User: Which surface does this minibinder cover on its target, a bacterial RNase H type-1 domain-containing protein?

Target: MTRFSTLVLHIDGSVEGNPGPGAIGVVIEDGHGTPVEAWGEAIGHCTNNQAEYQALLAALRKARRLGAKHVTVRSDSQLLVRQFLGEYKVRDAKLKPLHEEARRLARVFDSFEIVHIPRELNRAADRLANRARLAQS

Starting binder: SEEVEREYLEELRNIRSEQDALNAIELLWSAQDLPAAEEGQEIAAKALKRFAGKGLKEKAADLVSAIEKDDPEFFALVKKFIQ

Modelled complex:
């Protein structure tokens, strides 16, 4: 029996500079908007786009561990979303393995959706990422 | 699609920082196959030239090296943007 059949994942990466010290933020809600889990995590020196992918990977791994069957990811990174959907190419060699792993993880769910959202709708994930980034300094 | 094209061009119109400029180089690289690719390059060129004078070339060095190795045709364009 799955505790969390449907999950909505808000993700954000935060980097000081680009590249620089980075962190991620993830907010997980169930299908009714009820909080399930939220965290921020420092990830070391990276680019902004690498941090966005790391947030996606962390969120997908957590959703898998929670036993989710139906997953929606919400991201304010147009590049991440469009690359995941195949609308933009992944040419950067450092992003390619992250992209492939994200697509691999997404395939395990019964349904999967990724959507681009305005930055103002992603403030909780942004706050968690920024707090984690600043705490490492 | 029309929304993909619109969001692409909007992102490039909103380059306000050095971080945006670095992201824009990668965006242009990733979106070369879009019908609006040339229009996006034109929109970005002015903003990227501004940030080139603020040290974008040095801060983009790893990305530029990757482009040179993996996509020499696009490399010629990137050089114009960050010179």
């Amino acid at each position: 029996m799955t505790r969390f059949s449907t999950l909505v994942l808000h993700i954000d990466g935060s980097v000081e500079g680009n590249p620089g010290p980075g962190a991620i933020g993830v907010v997980i809600e169930d299908g009714h908007g009820t909080p399930v889990e939220a965290w921020g995590e420092a990830i070391g020196h990276c680019t902004n786009n690498q941090a966005e992918y790391q947030a996606l990977l962390a969120a997908l791994r957590k959703a898998r561990r929670l036993g989710a069957k139906h997953v929606t990811v919400r991201s304010d990174s147009q590049l991440l979303v469009r690359q995941f959907l195949g609308e933009y190419k992944v040419r950067d060699a450092k992003l390619k393995p992250l992209h492939e792993e994200a697509r691999r993880l997404a395939r395990v769910f019964d349904s999967f959706e990724i959507v681009h959202i305005p930055r103002e709708l992603n403030r909780a994930a942004d706050r968690l990422a920024n707090r984690a980034r600043l705490a490492q300094s | 699609s029309e929304e993909v094209e619109r969001e692409y061009l909007e992102e490039l119109r909103n380059i306000r920082s050095e971080q945006d400029a670095l992201n824009a180089i990668e965006l242009l690289w990733s979106a070369q196959d879009l019908p609006a690719a040339e229009e996006g390059q034109e929109i970005a060129a002015k903003a990227l030239k501004r940030f080139a004078g603020k040290g974008l070339k040095e801060k983009a060095a790893d990305l530029v090296s990757a482009i040179e190795k993996d996509d020499p045709e696009f490399f010629a364009l990137v050089k114009k943007f960050i010179q």

Model: It lays its first two helices across target Gln78, Leu79 and Arg82, the loop from Glu87 to Asp92, and a polar patch at Asn18 and Asn49. All structures and binding outcomes here are predicted, not measured.

User: How does the E3K mutant bind compared with the start?

Model: It is predicted to bind more weakly. Binder Glu3, in helix 1, grazes target Arg82, whereas lysine makes no lasting contact. Binder Glu26 gains a hydrogen bond to target Asn18 but leaves Leu79, and the binder's backbone bonds to target Gln78 disappear. Repulsion from Arg82 may shift the helix.

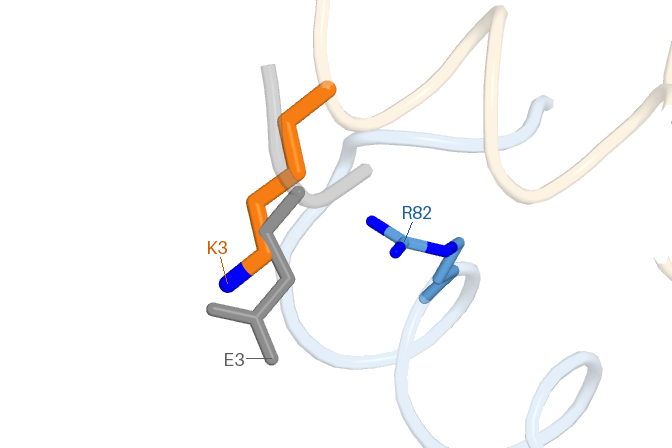
E3K beside target Arg82, with the old side chain gray, the new one orange and target residues blue. Here and below, any dashes link polar atoms that lie close in one sampled model; some don't hold up in repeat predictions, and the text doesn't count them.

User: How would you characterise the impact of E26R on the bound state?

Model: The modelled bound state is greatly destabilised. Binder Glu26, in helix 2, hydrogen-bonds to target Asn49 and rests against Leu79. Nearby target Asp92 might seem to invite a positive charge, yet the mutant has no reliable placement. Arginine may simply not fit.

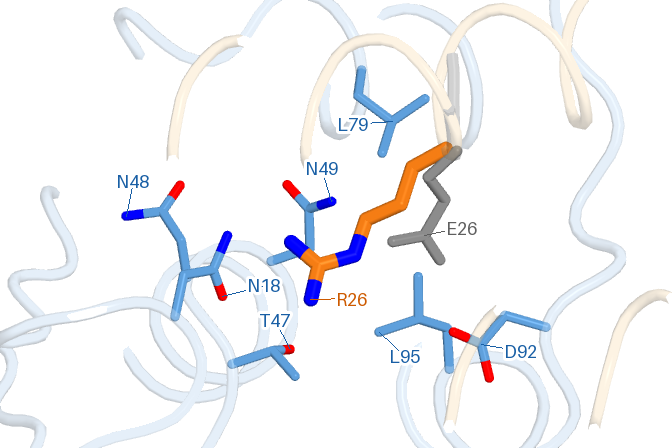
E26R overlaid on the earlier pose, near target Asn49, Leu79 and Asp92.

User: In which direction does S30L shift affinity?

Model: Downward; predicted affinity drops sharply. Binder Ser30, in helix 2, hydrogen-bonds to target Gln83 and the Lys89 backbone. The mutant finds no convincing arrangement, probably because the main chains approach too closely to admit leucine.

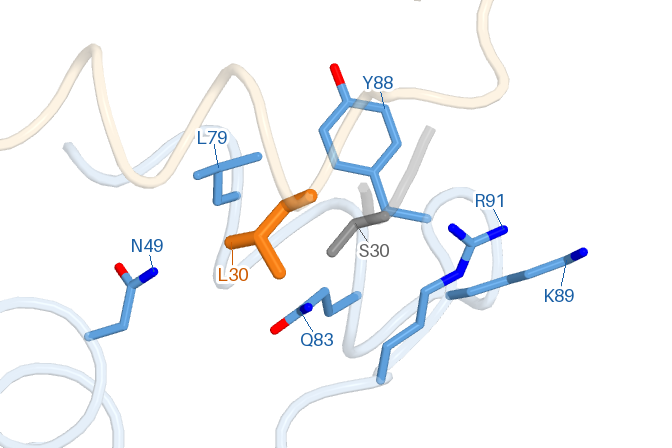
S30L among target Leu79, Gln83, Tyr88 and Lys89.

User: Would A31Q hurt how this binder sticks?

Model: Yes, it's predicted to hurt badly. Binder Ala31, ending helix 2, lies against target Tyr88. With glutamine the docking becomes uncertain; a longer, polar side chain may sit poorly against that ring.

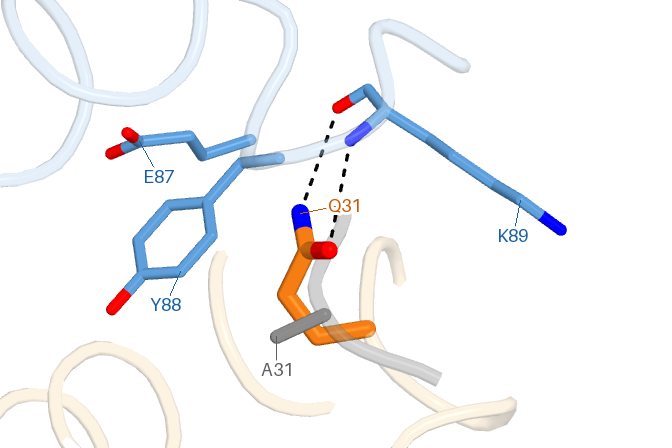
A31Q beside target Glu87, Tyr88 and Lys89.

User: If the running best acquires Y8M, which way would binding move?

Model: Probably nowhere; computed binding stays about flat. Binder residue 8, in helix 1, bonds to target Gln78 through its backbone, which methionine preserves. New contacts from binder Gln32 and Asp70 to target Arg91 bring no clear benefit, so Tyr8 stays.

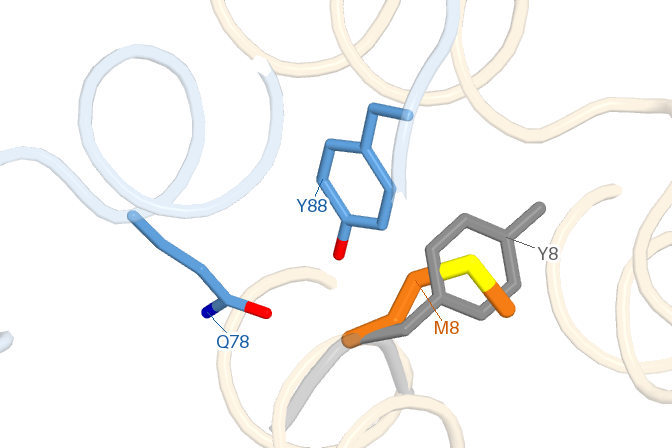
Y8M near target Gln78 and Tyr88.

User: How do N23T, A31I and D33E together alter recognition of the target?

Model: Predicted recognition worsens greatly. Binder Ile31 still meets target Tyr88, and binder Glu33 retains the salt bridge to target Arg91. In helix 2, however, binder Thr23 loses asparagine's hydrogen bond to target Asn18. Binder Gln19 bonds there instead, while contacts with target Gln78 and Leu79 are lost. No single substitution can be blamed.

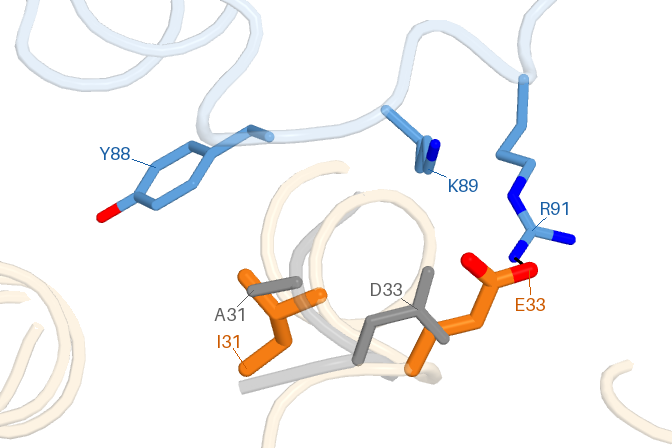
D33E and A31I beside target Tyr88, Lys89 and Arg91.

User: Describe how a mutant with V4W, E26M and W29Q binds.

Model: It is expected to bind far more weakly than the running best. Binder Val4, in helix 1, ordinarily touches target Arg82 and Glu87; in helix 2, Glu26 bonds to target Asn49 and Trp29 covers target Arg91 and Asp92. No dependable complex emerges, and the effects of changed size and polarity cannot be separated.

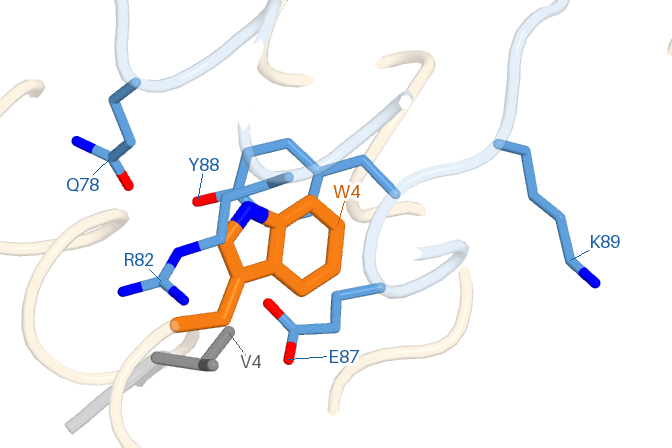
V4W overlaid on the earlier pose, near target Arg82, Glu87 and Tyr88.

User: What does S30W do to the bound state?

Model: It is predicted to be severely destabilised, with no settled binding geometry. Like leucine, tryptophan probably crowds the spot where binder Ser30 meets the backbone of target Lys89.

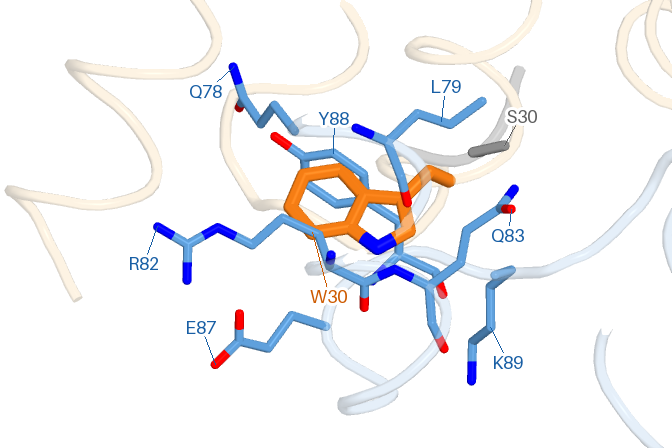
S30W overlaid on the earlier pose, among target Gln83, Tyr88 and Lys89.

User: Predict which way D33R shifts affinity.

Model: Downward; expected affinity falls steeply. Binder Asp33, in the loop after helix 2, touches target Lys89 and forms a salt bridge with Arg91. Arginine brings positive charge to these positive neighbours, plausibly explaining why the mutant cannot be placed reliably.

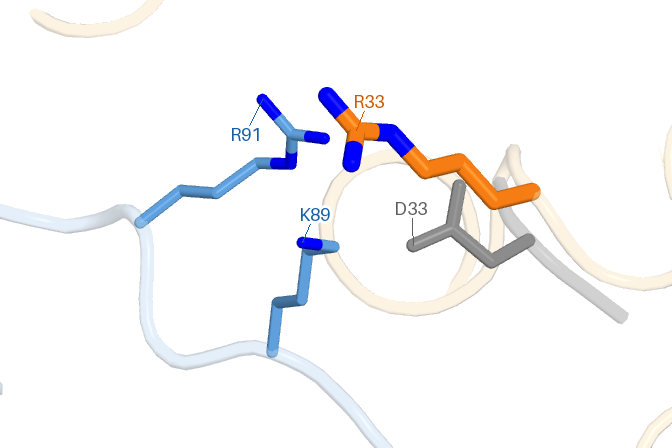
D33R beside target Lys89 and Arg91.

User: Would V4K, E7L and E26A together hurt binding?

Model: Yes, they're predicted to hurt greatly, leaving the docking unresolved. In binder helix 1, Leu7 cannot reproduce glutamate's salt bridge to target Arg82 or hydrogen bond to His116, and Lys4 adds positive charge nearby. Binder Ala26 lacks the group that bonds to target Asn49. Any of these could contribute.

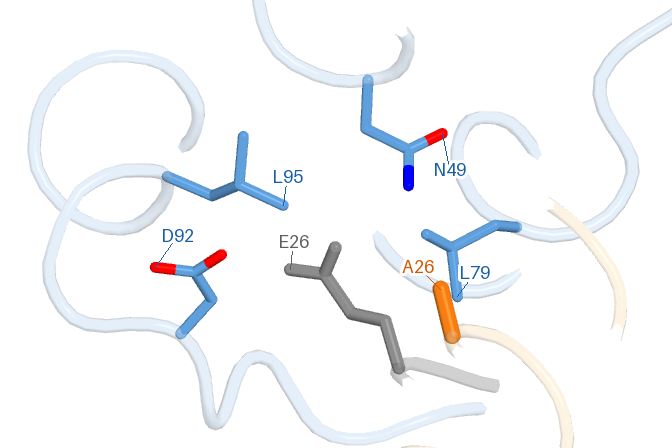
E26A near target Asn49, Leu79 and Asp92.

User: Suppose the running best acquires S17T. Where would binding move?

Model: Most likely nowhere; the prediction is about level. Neither serine nor threonine at this binder loop position holds a contact with the target, and the starting design remains the running best.

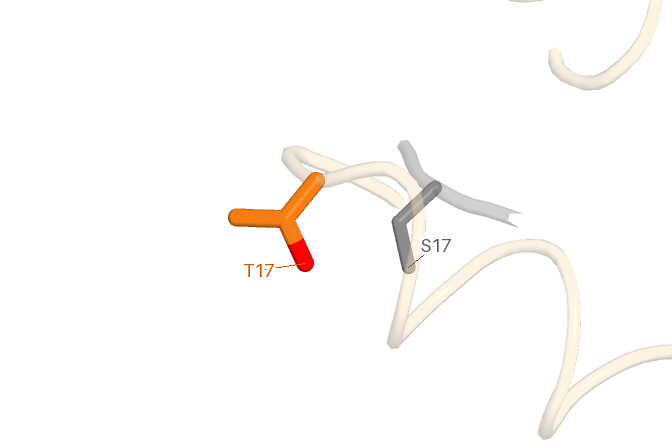
S17T, with no target residue close enough to draw.

User: How do L27M, S30A and A66Y alter recognition?

Model: Predicted recognition improves, and this mutant becomes the running best. In helix 2, binder Met27 keeps leucine's contact with target Tyr88 and also reaches Gln78 and Leu79. Binder Ala30 gives up serine's side-chain hydrogen bonds but keeps the backbone bond to target Lys89 and nestles against Tyr88.

In helix 4, where alanine makes no steady contact, binder Tyr66 lies against target Thr47 and Lys94 and hydrogen-bonds to Gln50. Binder Glu26 trades target Leu79 for Asn18, and binder Gln32 meets target Arg91. Flexible methionine and long tyrosine plausibly broaden the interface, though no substitution earns the credit alone.

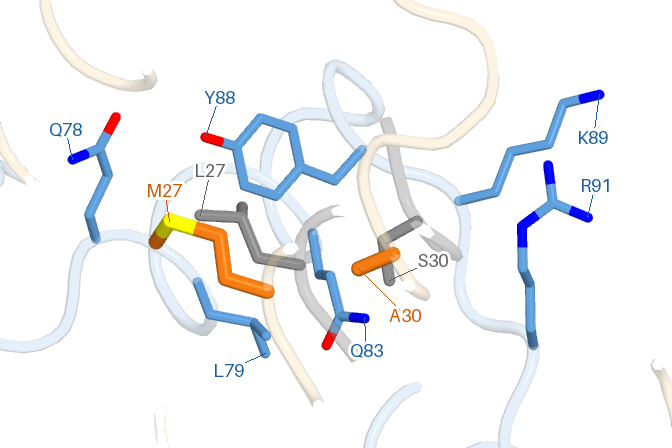
S30A and L27M among target Gln78, Leu79, Tyr88 and Lys89.

User: How does the E7P mutant bind compared with this running best?

Model: It is predicted to bind far more weakly. Binder Glu7 forms a salt bridge with target Arg82 and a backbone hydrogen bond to Gln78; proline only brushes them. Binder Glu11 also loses its bond to target Gln78. Besides removing the charge, proline may distort helix 1.

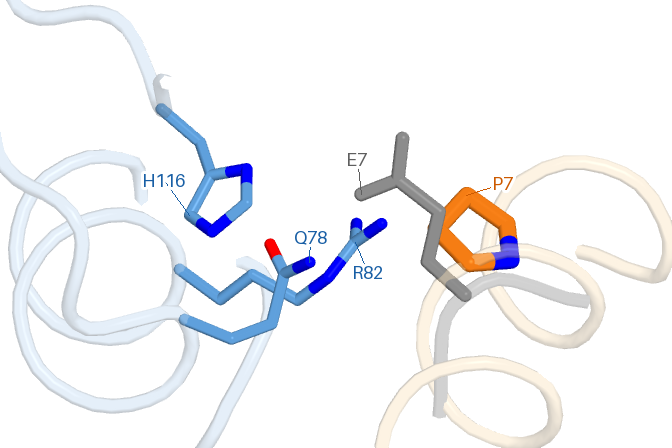
E7P near target Gln78, Arg82 and His116.

User: How would you characterise the bound state with L22G?

Model: It is destabilised in the prediction. Binder Leu22, in helix 2, covers target Gly17 and Asn18, while glycine scarcely reaches Asn18. Binder Gln19 shifts from target Gly17 to the Val15 backbone, and binder Asp20 and Glu26 lose their links to target Arg119 and Asn18, respectively. Lost packing and a floppier helix could both matter.

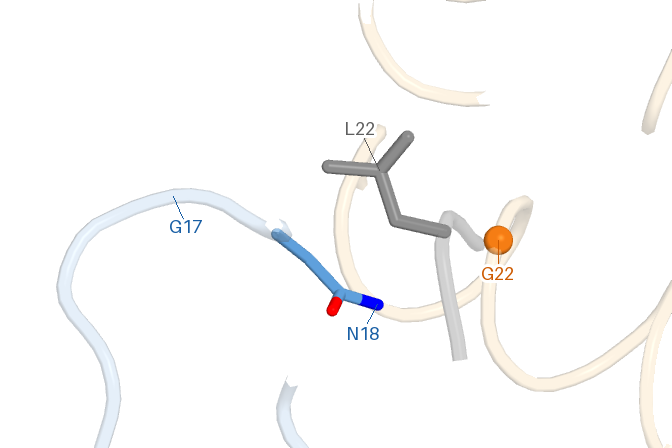
L22G beside target Gly17 and Asn18.

User: Which way do E11W, D20L and Q32H shift affinity?

Model: Downward; computed affinity drops a long way. In the running best, binder Glu11 hydrogen-bonds to target Gln78, Asp20 pairs with target Arg119, and loop residue Gln32 leans on target Arg91. The mutant has no trustworthy placement. Replacing the acids with hydrophobic groups may be costly, but their effects aren't isolated.

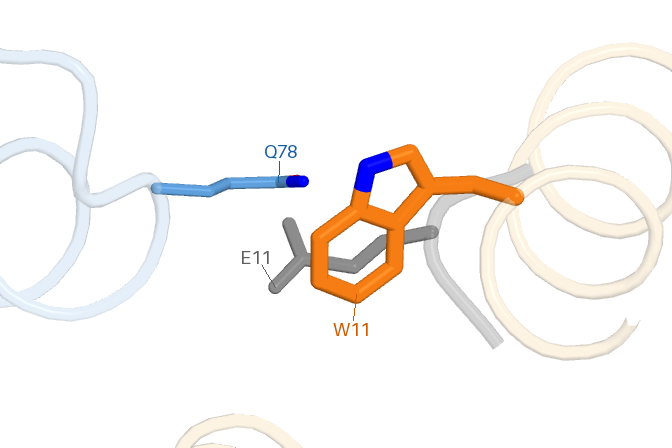
E11W overlaid on the earlier pose, beside target Gln78.

User: Would Y8K, L22P and M27L hurt how it sticks?

Model: Yes, a large loss is predicted, with no clear docking. Binder Lys8 adds charge near target Gln78, Pro22 may bend helix 2 beside target Asn18, and Leu27 may forfeit methionine's reach to target Gln78 and Leu79. Which matters most is unknown.

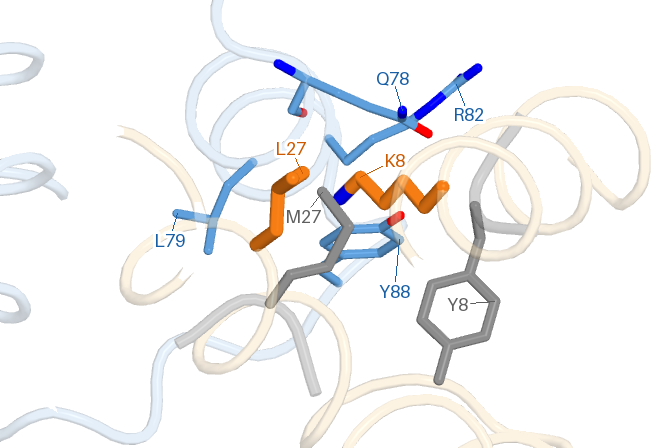
M27L and Y8K overlaid on the earlier pose, near target Gln78, Leu79 and Tyr88.

User: If the running best acquires I67H, which direction would binding move?

Model: Upward, by prediction, so this substitution is carried forward. Binder Ile67, in helix 4, has no persistent target contact; histidine lightly touches target Thr47, Asp92 and Lys94. Binder Asp70 gains a salt bridge to target Lys94, while binder Glu26 loses packing against target Asn49. A polar residue may suit this charged edge, though such light contacts explain little.

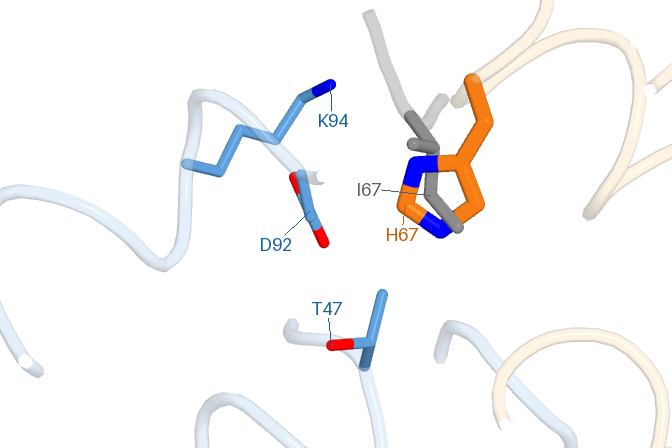
I67H near target Thr47, Asp92 and Lys94.

User: How does E3D alter recognition?

Model: Modelled recognition is essentially unchanged. Aspartate keeps the negative charge and, like glutamate, just skims target Arg82. Binder Ala30 loses contact with target Leu79 at no evident cost. Binder Glu3 stays.

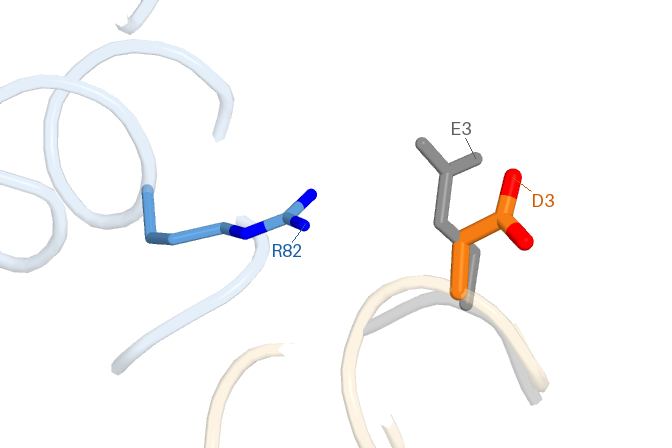
E3D beside target Arg82.

User: Which design is best overall, and what does this target want?

Model: The best carries L27M, S30A, A66Y and I67H. It is predicted to bind far better than the start, with a confidently modelled interface.

Final binder: SEEVEREYLEELRNIRSEQDALNAIEMLWAAQDLPAAEEGQEIAAKALKRFAGKGLKEKAADLVSYHEKDDPEFFALVKKFIQ

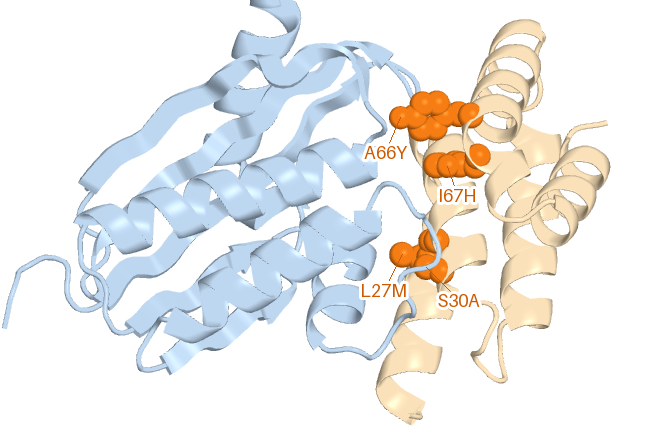
The whole final complex, with the target pale blue, the binder pale orange and side chains that differ from the start as orange spheres.

The predictions favor a closely fitting helix 2: a small residue at binder position 30 and alanine at 31 by target Tyr88, methionine at 27 reaching target Leu79, and leucine at 22 over target Asn18. Binder Asn23 and Glu26 supply hydrogen bonds to the target's asparagine patch, and binder Trp29 covers target Arg91.

Around that centre, they favor acids at binder positions 7, 20, 33 and 70, facing target Arg82, Arg119, Arg91 and Lys94, respectively, with binder Tyr66 and His67 extending the interface along helix 4. Several of these preferences rest only on contacts or combined substitutions.

They argue against bulk at binder position 30, glutamine at 31, positive charge at 3, 26 or 33, proline at 7 and glycine at 22.